Designing a nanobody against a bacterial proteasome subunit

How can a few antibody loops grip a surface that mixes charged side chains, nonpolar patches and exposed backbone? This site on a bacterial proteasome subunit spans strand, helix and loop, and any polar group buried there must trade water for a suitable partner. All structures and outcomes here are computed, with a model's assessment of the interface standing in for experiment.

Target sequence: MTFCVGIRVEEGVVALADTQIVLGSERISKQKLAALDYADDSLFAMTSGLRSVRDKSLTYLGEQLQDQSEPIDRMYKIVNMFGDQLRRVREEDGAALAEAGLRFNTNAIIGGGLHADPSPQLFYVYPQGNWIECAPDSPYFIIGRTTY

Starting nanobody: QVQLQESGGGLVQAGGSLRLSCAASGHKYPFILMGWFRQAPGKEREFVGAILTRDGSTSYADSVKDRFTISRDNAKNTVYLEMNNLKPEDTAVYYCAASWYSTPDRSDPDDYGYWGQGTQVTVSS

The two are predicted to dock like this:
């Protein structure tokens, strides 16, 4: 189980993750705040769901950022790239996970700011790789166990 | 193709010092996280320490704290592990590792997507 909060504030974006859970004699690894860089800018990602999906998706994102021929000037473009990697991981591993009884159900919060993009931004990414940006009147996202 | 190349391993007497280097190449932007791990024969790979390459902040395993120091060369994508007051229990293959991202728990080898071949350090009593 993972609990993560991203909040857009006047000066930037704040992220909090607290996710270590012990179930019986097993320890379930916490989902962690992942910090990333692009050029001189800092970004973060927080995920729910399977650790292996997070690890591959973030590694692939880092590789894709290395391959860019043009500077990335908008946060949504990086979020699109993360969505691409999430779909790639689903294509590669989804059937095997399903056979093992595991769901491909990774949600993500991605936030930060680019020098070329004048405002800090916060995005929620669904398991299918589609995303929404936070609204001005609801400048936060939460992932983890919330019962509704 | 990304490559990590360790160097500087060898044989040293207890109480001695060694400096390991890890040169990273084959990438456009620096890795954000670089770390050192070690594996003694018949044991699990264990965390030694890590550095965030942008700001130079470091973390260390308790067993090597105060004896080992990680530093970086900003111009060369190279990190160093300075090992002082070496003990026979420090004998292991030392691996450099790197990641495009970091988490607060820098000690988890699963967060590192890239690994070097390793360099042997042997500390004689």
């Amino acid at each position: 189980m993972t609990f993560c909060v991203g909040i857009r504030v006047e000066e930037g974006v704040v992220a909090l993750a607290d996710t270590q859970i012990v179930l019986g004699s097993e320890r379930i690894s916490k989902q962690k705040l992942a910090a990333l860089d692009y050029a001189d800018d800092s970004l973060f990602a927080m995920t729910s769901g399977l650790r292996s999906v997070r690890d591959k998706s973030l590694t692939y994102l880092g590789e894709q950022l290395q391959d860019q021929s043009e500077p990335i000037d908008r946060m949504y473009k990086i979020v699109n790239m993360f969505g691409d990697q999430l779909r790639r991981v689903r294509e590669e591993d989804g059937a095997a996970l399903a056979e093992a009884g595991l769901r491909f159900n990774t949600n993500a919060i991605i936030g930060g700011g680019l020098h070329a993009d004048p405002s800090p931004q916060l995005f929620y990414v669904y398991p299918q790789g589609n995303w929404i940006e936070c609204a001005p009147d609801s400048p936060y996202f939460i992932i983890g166990r919330t019962t509704y | 193709q990304v490559q990590l190349q360790e160097s500087g391993g060898g044989l040293v007497q207890a109480g001695g010092s060694l400096r390991l280097s890890c040169a990273a190449s084959g990438h456009k932007y620096p890795f954000i996280l670089m770390g050192w791990f070690r594996q003694a024969p018949g044991k699990e790979r264990e965390f030694v320490g890590a550095i965030l390459t942008r700001d130079g902040s470091t973390s260390y395993a308790d067993s090597v704290k105060d004896r080992f120091t990680i530093s970086r060369d900003n111009a060369k994508n190279t990190v160093y592990l300075e090992m002082n007051n070496l003990k026979p229990e420090d004998t292991a293959v030392y691996y450099c590792a790197a990641s495009w991202y970091s988490t607060p728990d820098r000690s988890d080898p699963d967060d590192y997507g890239y690994w070097g071949q390793g360099t042997q350090v042997t500390v004689s009593s």

Residues are numbered sequentially along each chain, not by an antibody scheme. Mutations always belong to the binder, mostly described by their binding loop (CDR). Each candidate is made from, and compared with, the parent sequence, meaning the leading design at that point.

1. Q: What does p.Lys28Thr + p.Ser102Val do across CDR1 and CDR3? A: The candidate is predicted to bind more weakly. In the parent, Lys28 hydrogen bonds through its backbone to target Gln66 and also bonds to the backbone of target Gln68, while Ser102 makes a backbone-to-backbone bond with target Ala35. The candidate cannot be placed reliably. Branched side chains might disturb these bonds, but either mutation could be responsible.

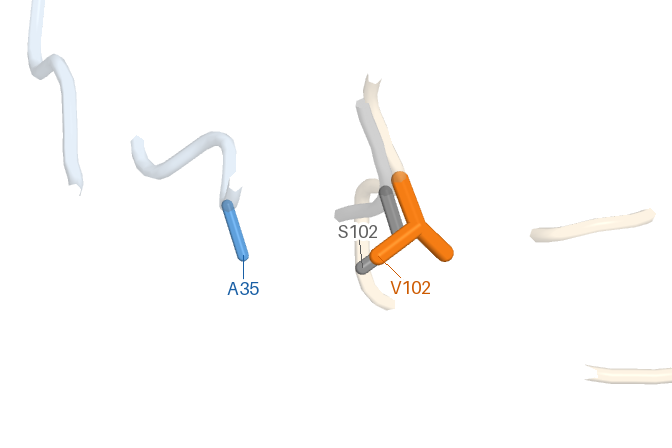
The site of p.Ser102Val beside target Ala35, with the old side chain gray, the new one orange and target residues blue. Only one of the repeated predictions is pictured each time, with dashes for its possible hydrogen bonds; a bond that most other predictions lack is treated as absent in the text.

2. Q: How does p.Tyr114Trp fare in CDR3? A: Predicted affinity is much lower. Tyr114 rests against target Thr59 and hydrogen bonds to Glu63 on the same helix. With tryptophan, the binding arrangement becomes uncertain. Its larger ring lacks the hydroxyl and probably cannot reproduce tyrosine's geometry.

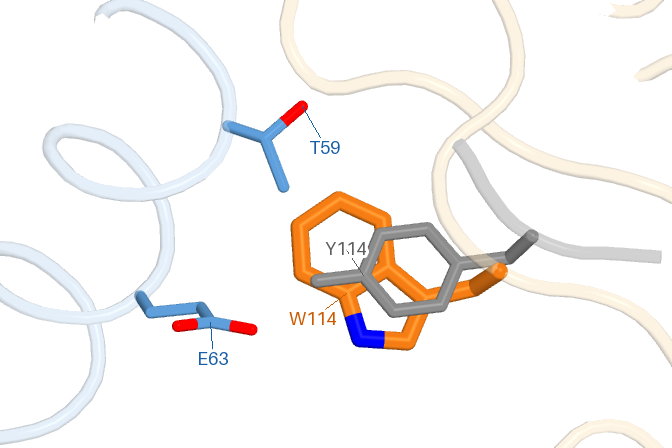
Close-up of p.Tyr114Trp with target Thr59 and Glu63.

3. Q: What follows from p.Tyr101Thr in CDR3? A: It is predicted to diminish binding sharply. Tyr101 lies against target Ala34, Leu36 and Leu58 and hydrogen bonds to target Asp55, linking strand and helix. No dependable complex emerges with threonine, which keeps a hydroxyl but is presumably too short to do both jobs.

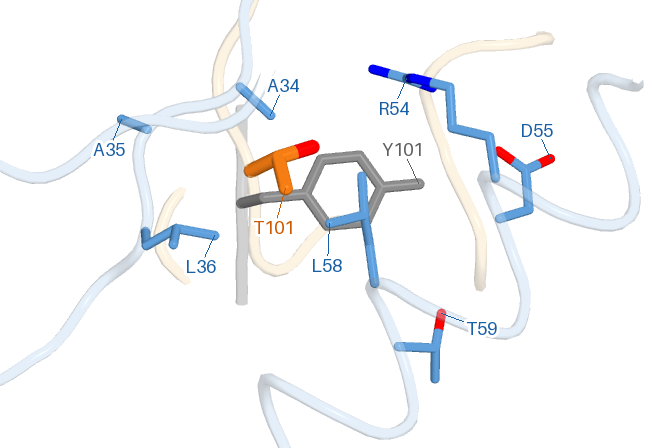
Close-up of p.Tyr101Thr with target Ala34, Leu36, Asp55 and Leu58.

4. Q: What about p.Trp100Ser + p.Tyr114Trp, both in CDR3? A: The calculation strongly disfavors the pair. The parent's Trp100 covers target Thr59, Gly62 and Gln66, where glycine's missing side chain leaves room for a flat ring. Serine offers little such surface, and the candidate's placement is unresolved. However, p.Tyr114Trp is heavily penalized alone, so the cost of losing Trp100 remains unknown.

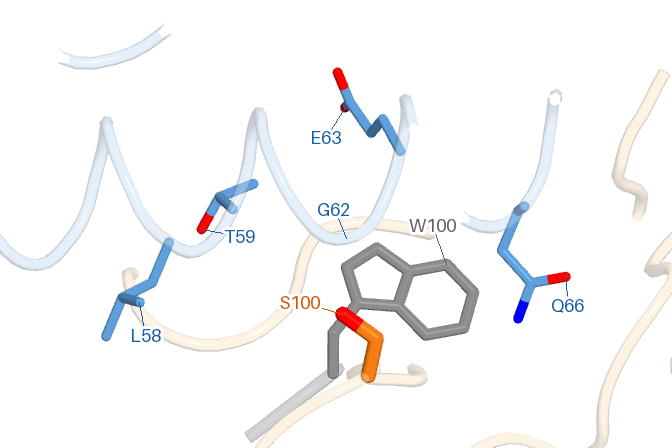
Close-up of p.Trp100Ser with target Thr59, Gly62 and Gln66.

5. Q: What is the effect of p.Asp110Thr in CDR3? A: It is predicted to be neutral, and the parent stays. Asp110 only grazes target Arg51 and Asp55, whereas threonine hydrogen bonds to that arginine. An extra bond at an exposed edge may simply replace one to water.

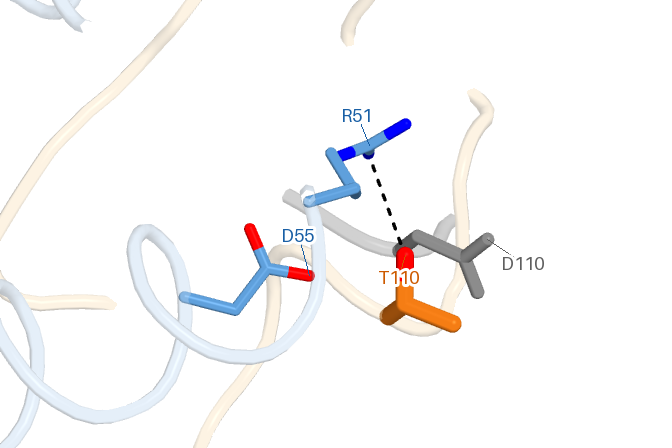
Close-up of p.Asp110Thr with target Arg51 and Asp55.

6. Q: How does p.Tyr29Phe + p.Ser102Ala, in CDR1 and CDR3, compare? A: This candidate is predicted to bind more tightly and becomes the parent. Like tyrosine, Phe29 nestles against target Tyr38, Ala39 and Gln66, with a backbone bond to the last. Ala102 retains the backbone bond to target Ala35. Both hydroxyls seem dispensable, but the unchanged contacts neither explain the gain nor assign it to one mutation.

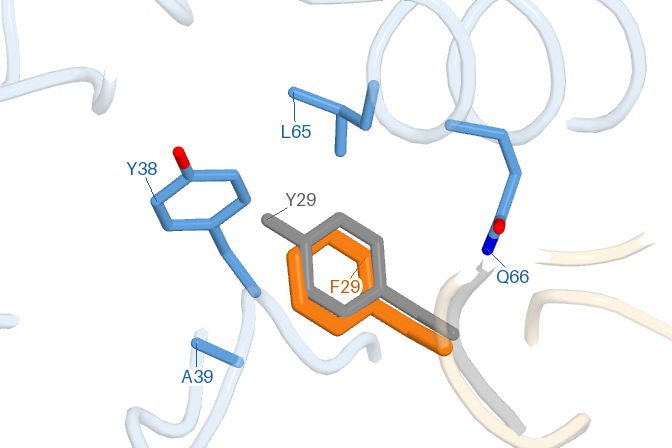
Close-up of p.Tyr29Phe with target Tyr38, Ala39 and Gln66.

7. Q: What happens with p.Thr103Glu + p.Pro104Tyr in CDR3? A: The pair is predicted to be highly deleterious. In the parent, Thr103 touches target Gln31 and Ala34, and Pro104 also meets target Gln31. The candidate has no trustworthy docking. Added bulk, added charge or the loss of proline's rigidity could each unsettle this stretch.

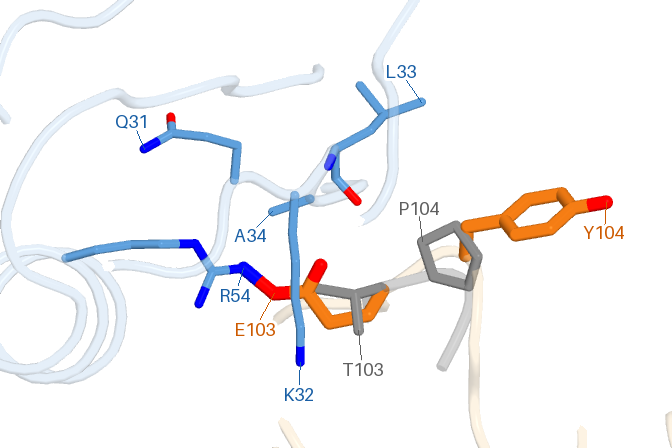
Close-up of p.Thr103Glu + p.Pro104Tyr with target Gln31 and Ala34.

8. Q: Where does p.Phe29Asn + p.Asp110Phe, in CDR1 and CDR3, lead? A: Predicted affinity is lower. Asn29 keeps its contacts with target Gln66 but loses those with target Tyr38 and Ala39. Phe110 stays as peripheral as aspartate, and binder Tyr114 regains contact with target Thr59. The missing ring at 29 is a plausible cause, though it is not tested alone here.

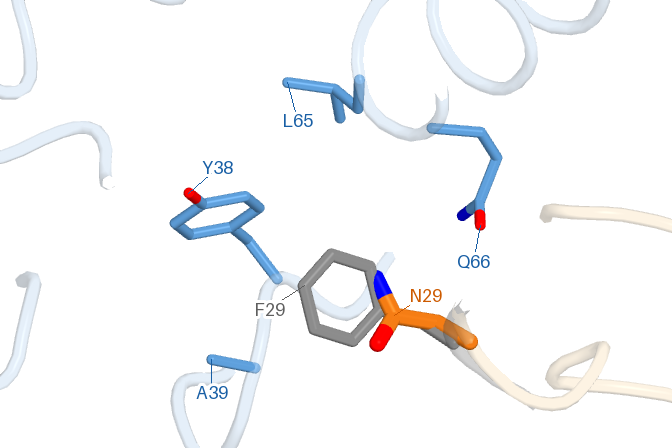
Close-up of p.Phe29Asn with target Tyr38, Ala39 and Gln66.

9. Q: What does p.Tyr101Leu + p.Asp108Val do to CDR3? A: The candidate is predicted to bind far more weakly. Leucine is hydrophobic but cannot make Tyr101's hydrogen bond to target Asp55, and valine cannot form Asp108's salt bridge with target Arg51. The model settles on no convincing arrangement, and either loss might account for that.

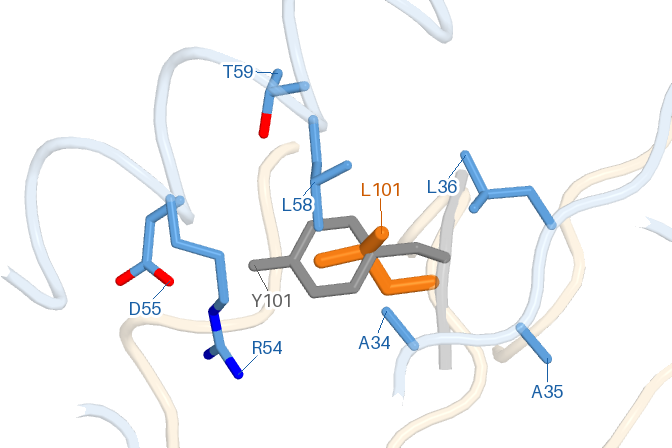
Close-up of p.Tyr101Leu, laid onto the parent's pose, with target Ala34, Leu36, Asp55 and Leu58.

10. Q: How is p.Thr103Asn + p.Asp111Gly in CDR3 judged? A: It is heavily disfavored by the calculation, with an uncertain binding geometry. The parent's Asp111 forms salt bridges with target Arg51 and Arg54, despite lying near the like-charged target Asp55. Glycine removes that charge and may loosen the loop. Asparagine could also spoil Thr103's fit against target Gln31 and Ala34, so the cause is ambiguous.

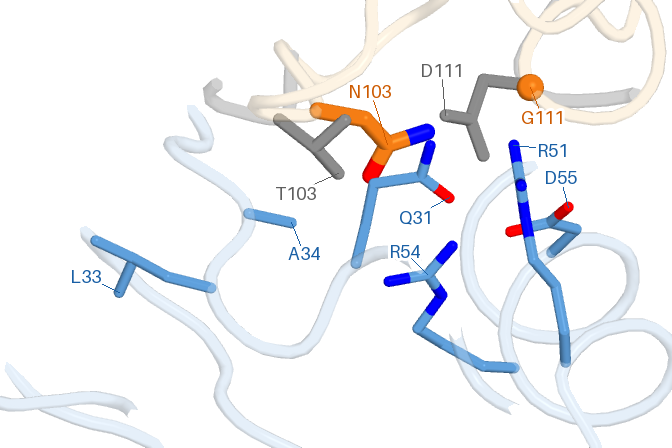
Close-up of p.Thr103Asn + p.Asp111Gly with target Gln31, Ala34, Arg51 and Arg54.

11. Q: What comes of p.Phe29Tyr + p.Ile32Thr in CDR1? A: The pair is predicted to boost binding, and both mutations are carried forward. Tyr29 makes the same contacts as phenylalanine. Ile32 leans on target Ala35, Leu36 and Asp37, whereas Thr32 touches only that aspartate and hydrogen bonds to its backbone. A hydroxyl may suit this strand better than hydrocarbon, although the two mutations are not separated.

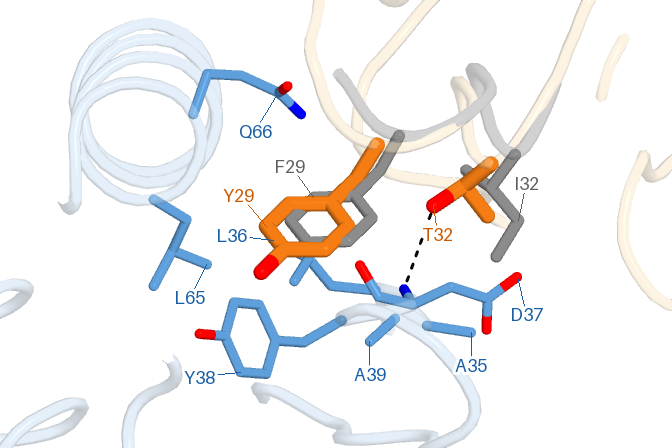
Close-up of p.Phe29Tyr + p.Ile32Thr with target Ala35, Leu36, Asp37, Tyr38, Ala39 and Gln66.

12. Q: What results from p.Thr32Ile + p.Asp110Tyr, in CDR1 and CDR3? A: The candidate is predicted to bind more weakly. Ile32 recovers its contacts along target Ala35 to Asp37 but gives up the hydrogen bond. Tyr110, like aspartate, merely brushes target Arg51 and Asp55. This fits a preference for threonine at 32, though a cost from Tyr110 cannot be excluded.

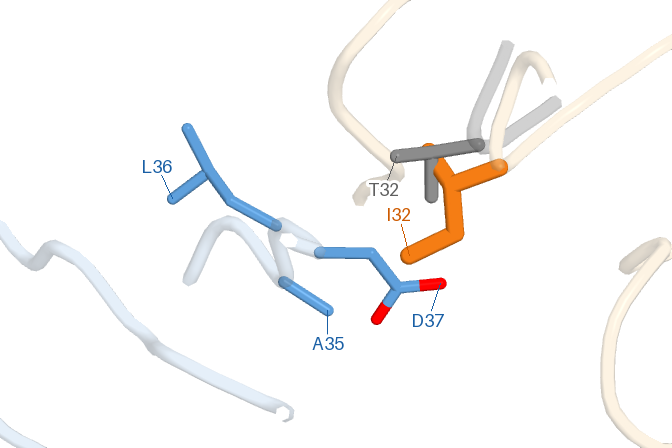
Close-up of p.Thr32Ile with target Ala35, Leu36 and Asp37.

13. Q: How does p.Tyr29Val + p.Ala102Gly, in CDR1 and CDR3, perform? A: Predicted affinity is far lower, and the complex is poorly defined. Valine probably cannot span target Tyr38, Ala39 and Gln66 as Tyr29 does. Glycine could in principle keep Ala102's backbone bond to target Ala35, but its flexibility may make that geometry costlier to hold. Their shares are unknown.

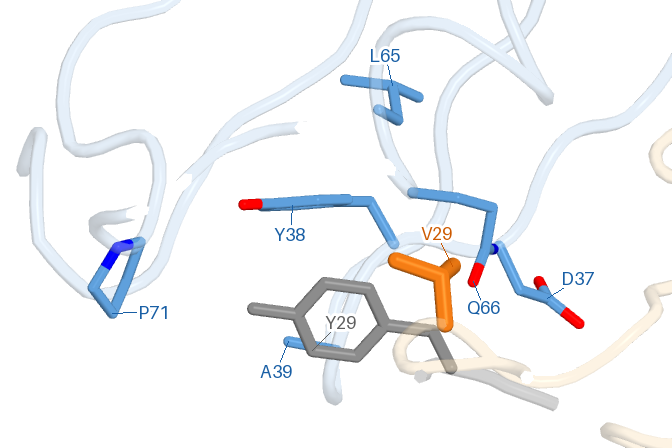
Close-up of p.Tyr29Val with target Tyr38, Ala39 and Gln66.

14. Q: What does p.Gly113Ala do in CDR3? A: It is predicted to be beneficial and enters the parent sequence. Gly113 has no persistent target contact, while alanine just reaches target Thr59. So light a touch hardly explains the gain. The methyl group may instead restrain the loop between binder Asp111 and Tyr114.

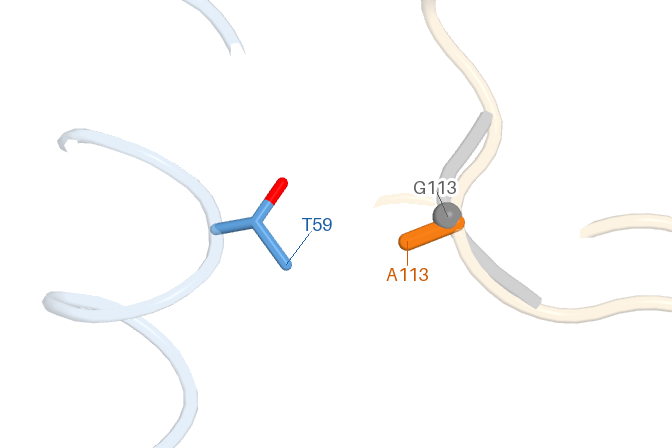
Close-up of p.Gly113Ala with target Thr59.

15. Q: What is the verdict on p.Tyr101Arg + p.Asp110Met in CDR3? A: The pair is predicted to diminish binding greatly, and no reliable placement is found. Arginine might seem a partner for target Asp55, but it would bring charge to Tyr101's nonpolar seat among target Ala34, Leu36 and Leu58. Since Asp110 makes only glancing contacts, position 101 is the likelier, though unproven, cause.

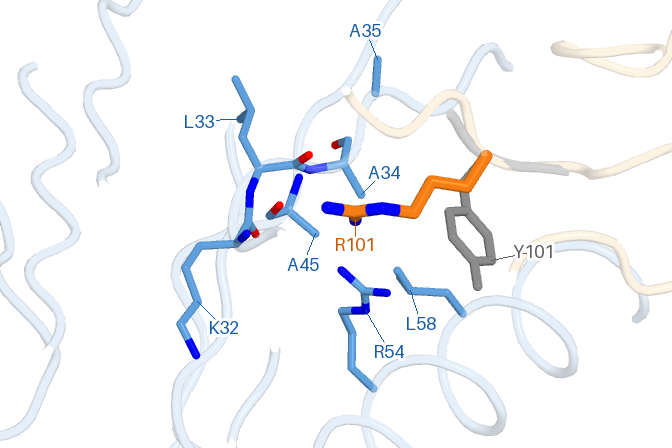
Close-up of p.Tyr101Arg, laid onto the parent's pose, with target Ala34, Arg54 and Leu58.

16. Q: What follows from p.Tyr29Pro in CDR1? A: The calculation disfavors it strongly. Pro29 loses target Tyr38 and Ala39 and the backbone bond to target Gln66, which it now only skims. Binder Lys28 loses its bonds to target Gln66 and Gln68, and binder Trp100 exchanges target Thr59 for Glu63. Proline lacks both an aromatic ring and a backbone NH, and its constrained geometry probably displaces its neighbor too.

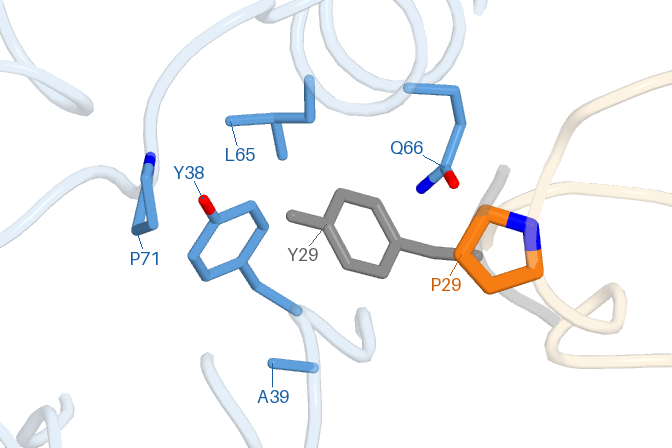
Close-up of p.Tyr29Pro with target Tyr38, Ala39 and Gln66.

17. Q: How does p.Tyr29Glu + p.Thr103Glu, in CDR1 and CDR3, turn out? A: The candidate is predicted to bind much more weakly. Glu29 still touches target Gln66 but loses the backbone bond to it and the packing against target Tyr38 and Ala39. Both Glu29 and binder Arg54 gain bonds to the backbone of target Ala39. Glu103 leaves target Gln31 and Ala34 for salt bridges with target Lys32 and Arg54, close to the negative target Asp55. The new polar contacts apparently cannot repay the lost fit.

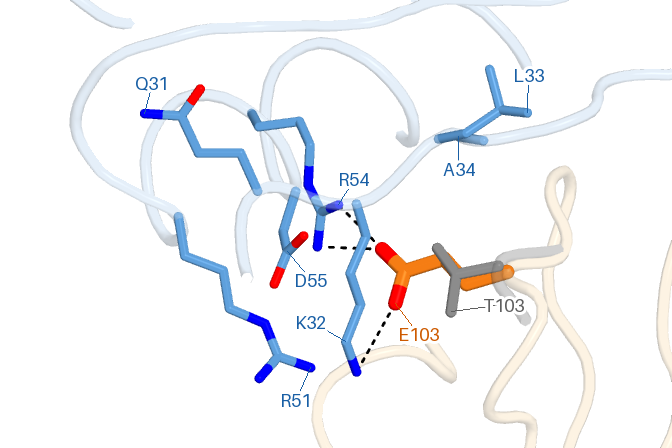
Close-up of p.Thr103Glu with target Gln31, Lys32, Ala34, Arg54 and Asp55.

18. Q: What does p.Thr32Ser + p.Thr103Pro, in CDR1 and CDR3, produce? A: It is predicted to be severely deleterious. Ser32 keeps the bond to the backbone of target Asp37 and adds one to its side chain. Pro103 still meets target Gln31 but loses target Ala34. These small changes do not explain so large a drop. Proline may strain the backbone beside binder Ala102, but serine could also contribute.

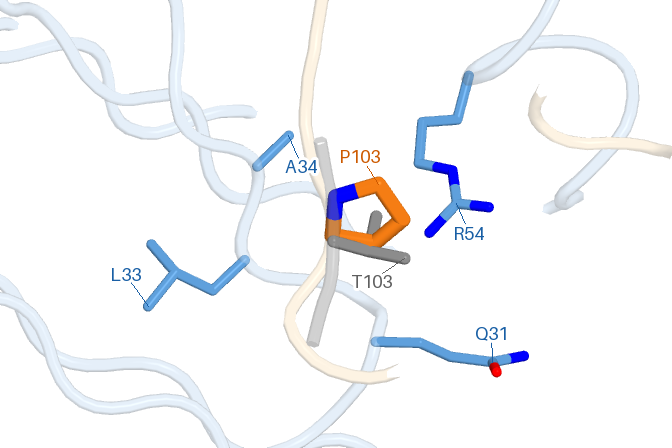
Close-up of p.Thr103Pro with target Gln31 and Ala34.

The best design overall is candidate 14, which differs from the start by p.Ile32Thr + p.Ser102Ala + p.Gly113Ala. Its predicted affinity is far higher, and its interface is modelled with confidence.

Final nanobody: QVQLQESGGGLVQAGGSLRLSCAASGHKYPFTLMGWFRQAPGKEREFVGAILTRDGSTSYADSVKDRFTISRDNAKNTVYLEMNNLKPEDTAVYYCAASWYATPDRSDPDDYAYWGQGTQVTVSS

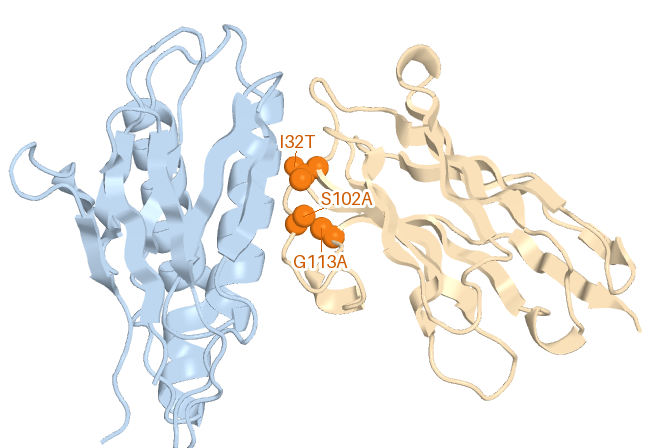
The whole final complex, with the target pale blue, the binder pale orange and side chains that differ from the start as orange spheres.

What, then, does this target want? The predictions favor aromatic side chains at the main contacts: tyrosine or phenylalanine at binder position 29 against target Tyr38, Ala39 and Gln66, Tyr101 bridging strand and helix, and Tyr114 bonding to target Glu63. Binder Trp100 covers the helix, although it is never changed alone.

Along the target strand, they favor compact residues: binder Thr32 bonding to the backbone of target Asp37, Ala102 pairing with target Ala35, and Thr103 against target Gln31 and Ala34. The evidence for these comes from paired mutations, whereas alanine at 113 is favored on its own.

The favored design also keeps complementary charges, with binder Asp108 facing target Arg51, binder Asp111 facing target Arg51 and Arg54, and binder Arg54 facing target Asp37. Binder Lys28 retains its bonds to target Gln66 and Gln68. None of these is tested individually, and peripheral position 110 accepts threonine without predicted gain.

The calculations argue against proline at 29, threonine at 101 and tryptophan at 114. Less directly, they discourage other nonaromatic residues at 29 or 101, replacing Thr103, and removing the acids at 108 and 111. They also caution against trading a close fit for extra hydrogen bonds or salt bridges.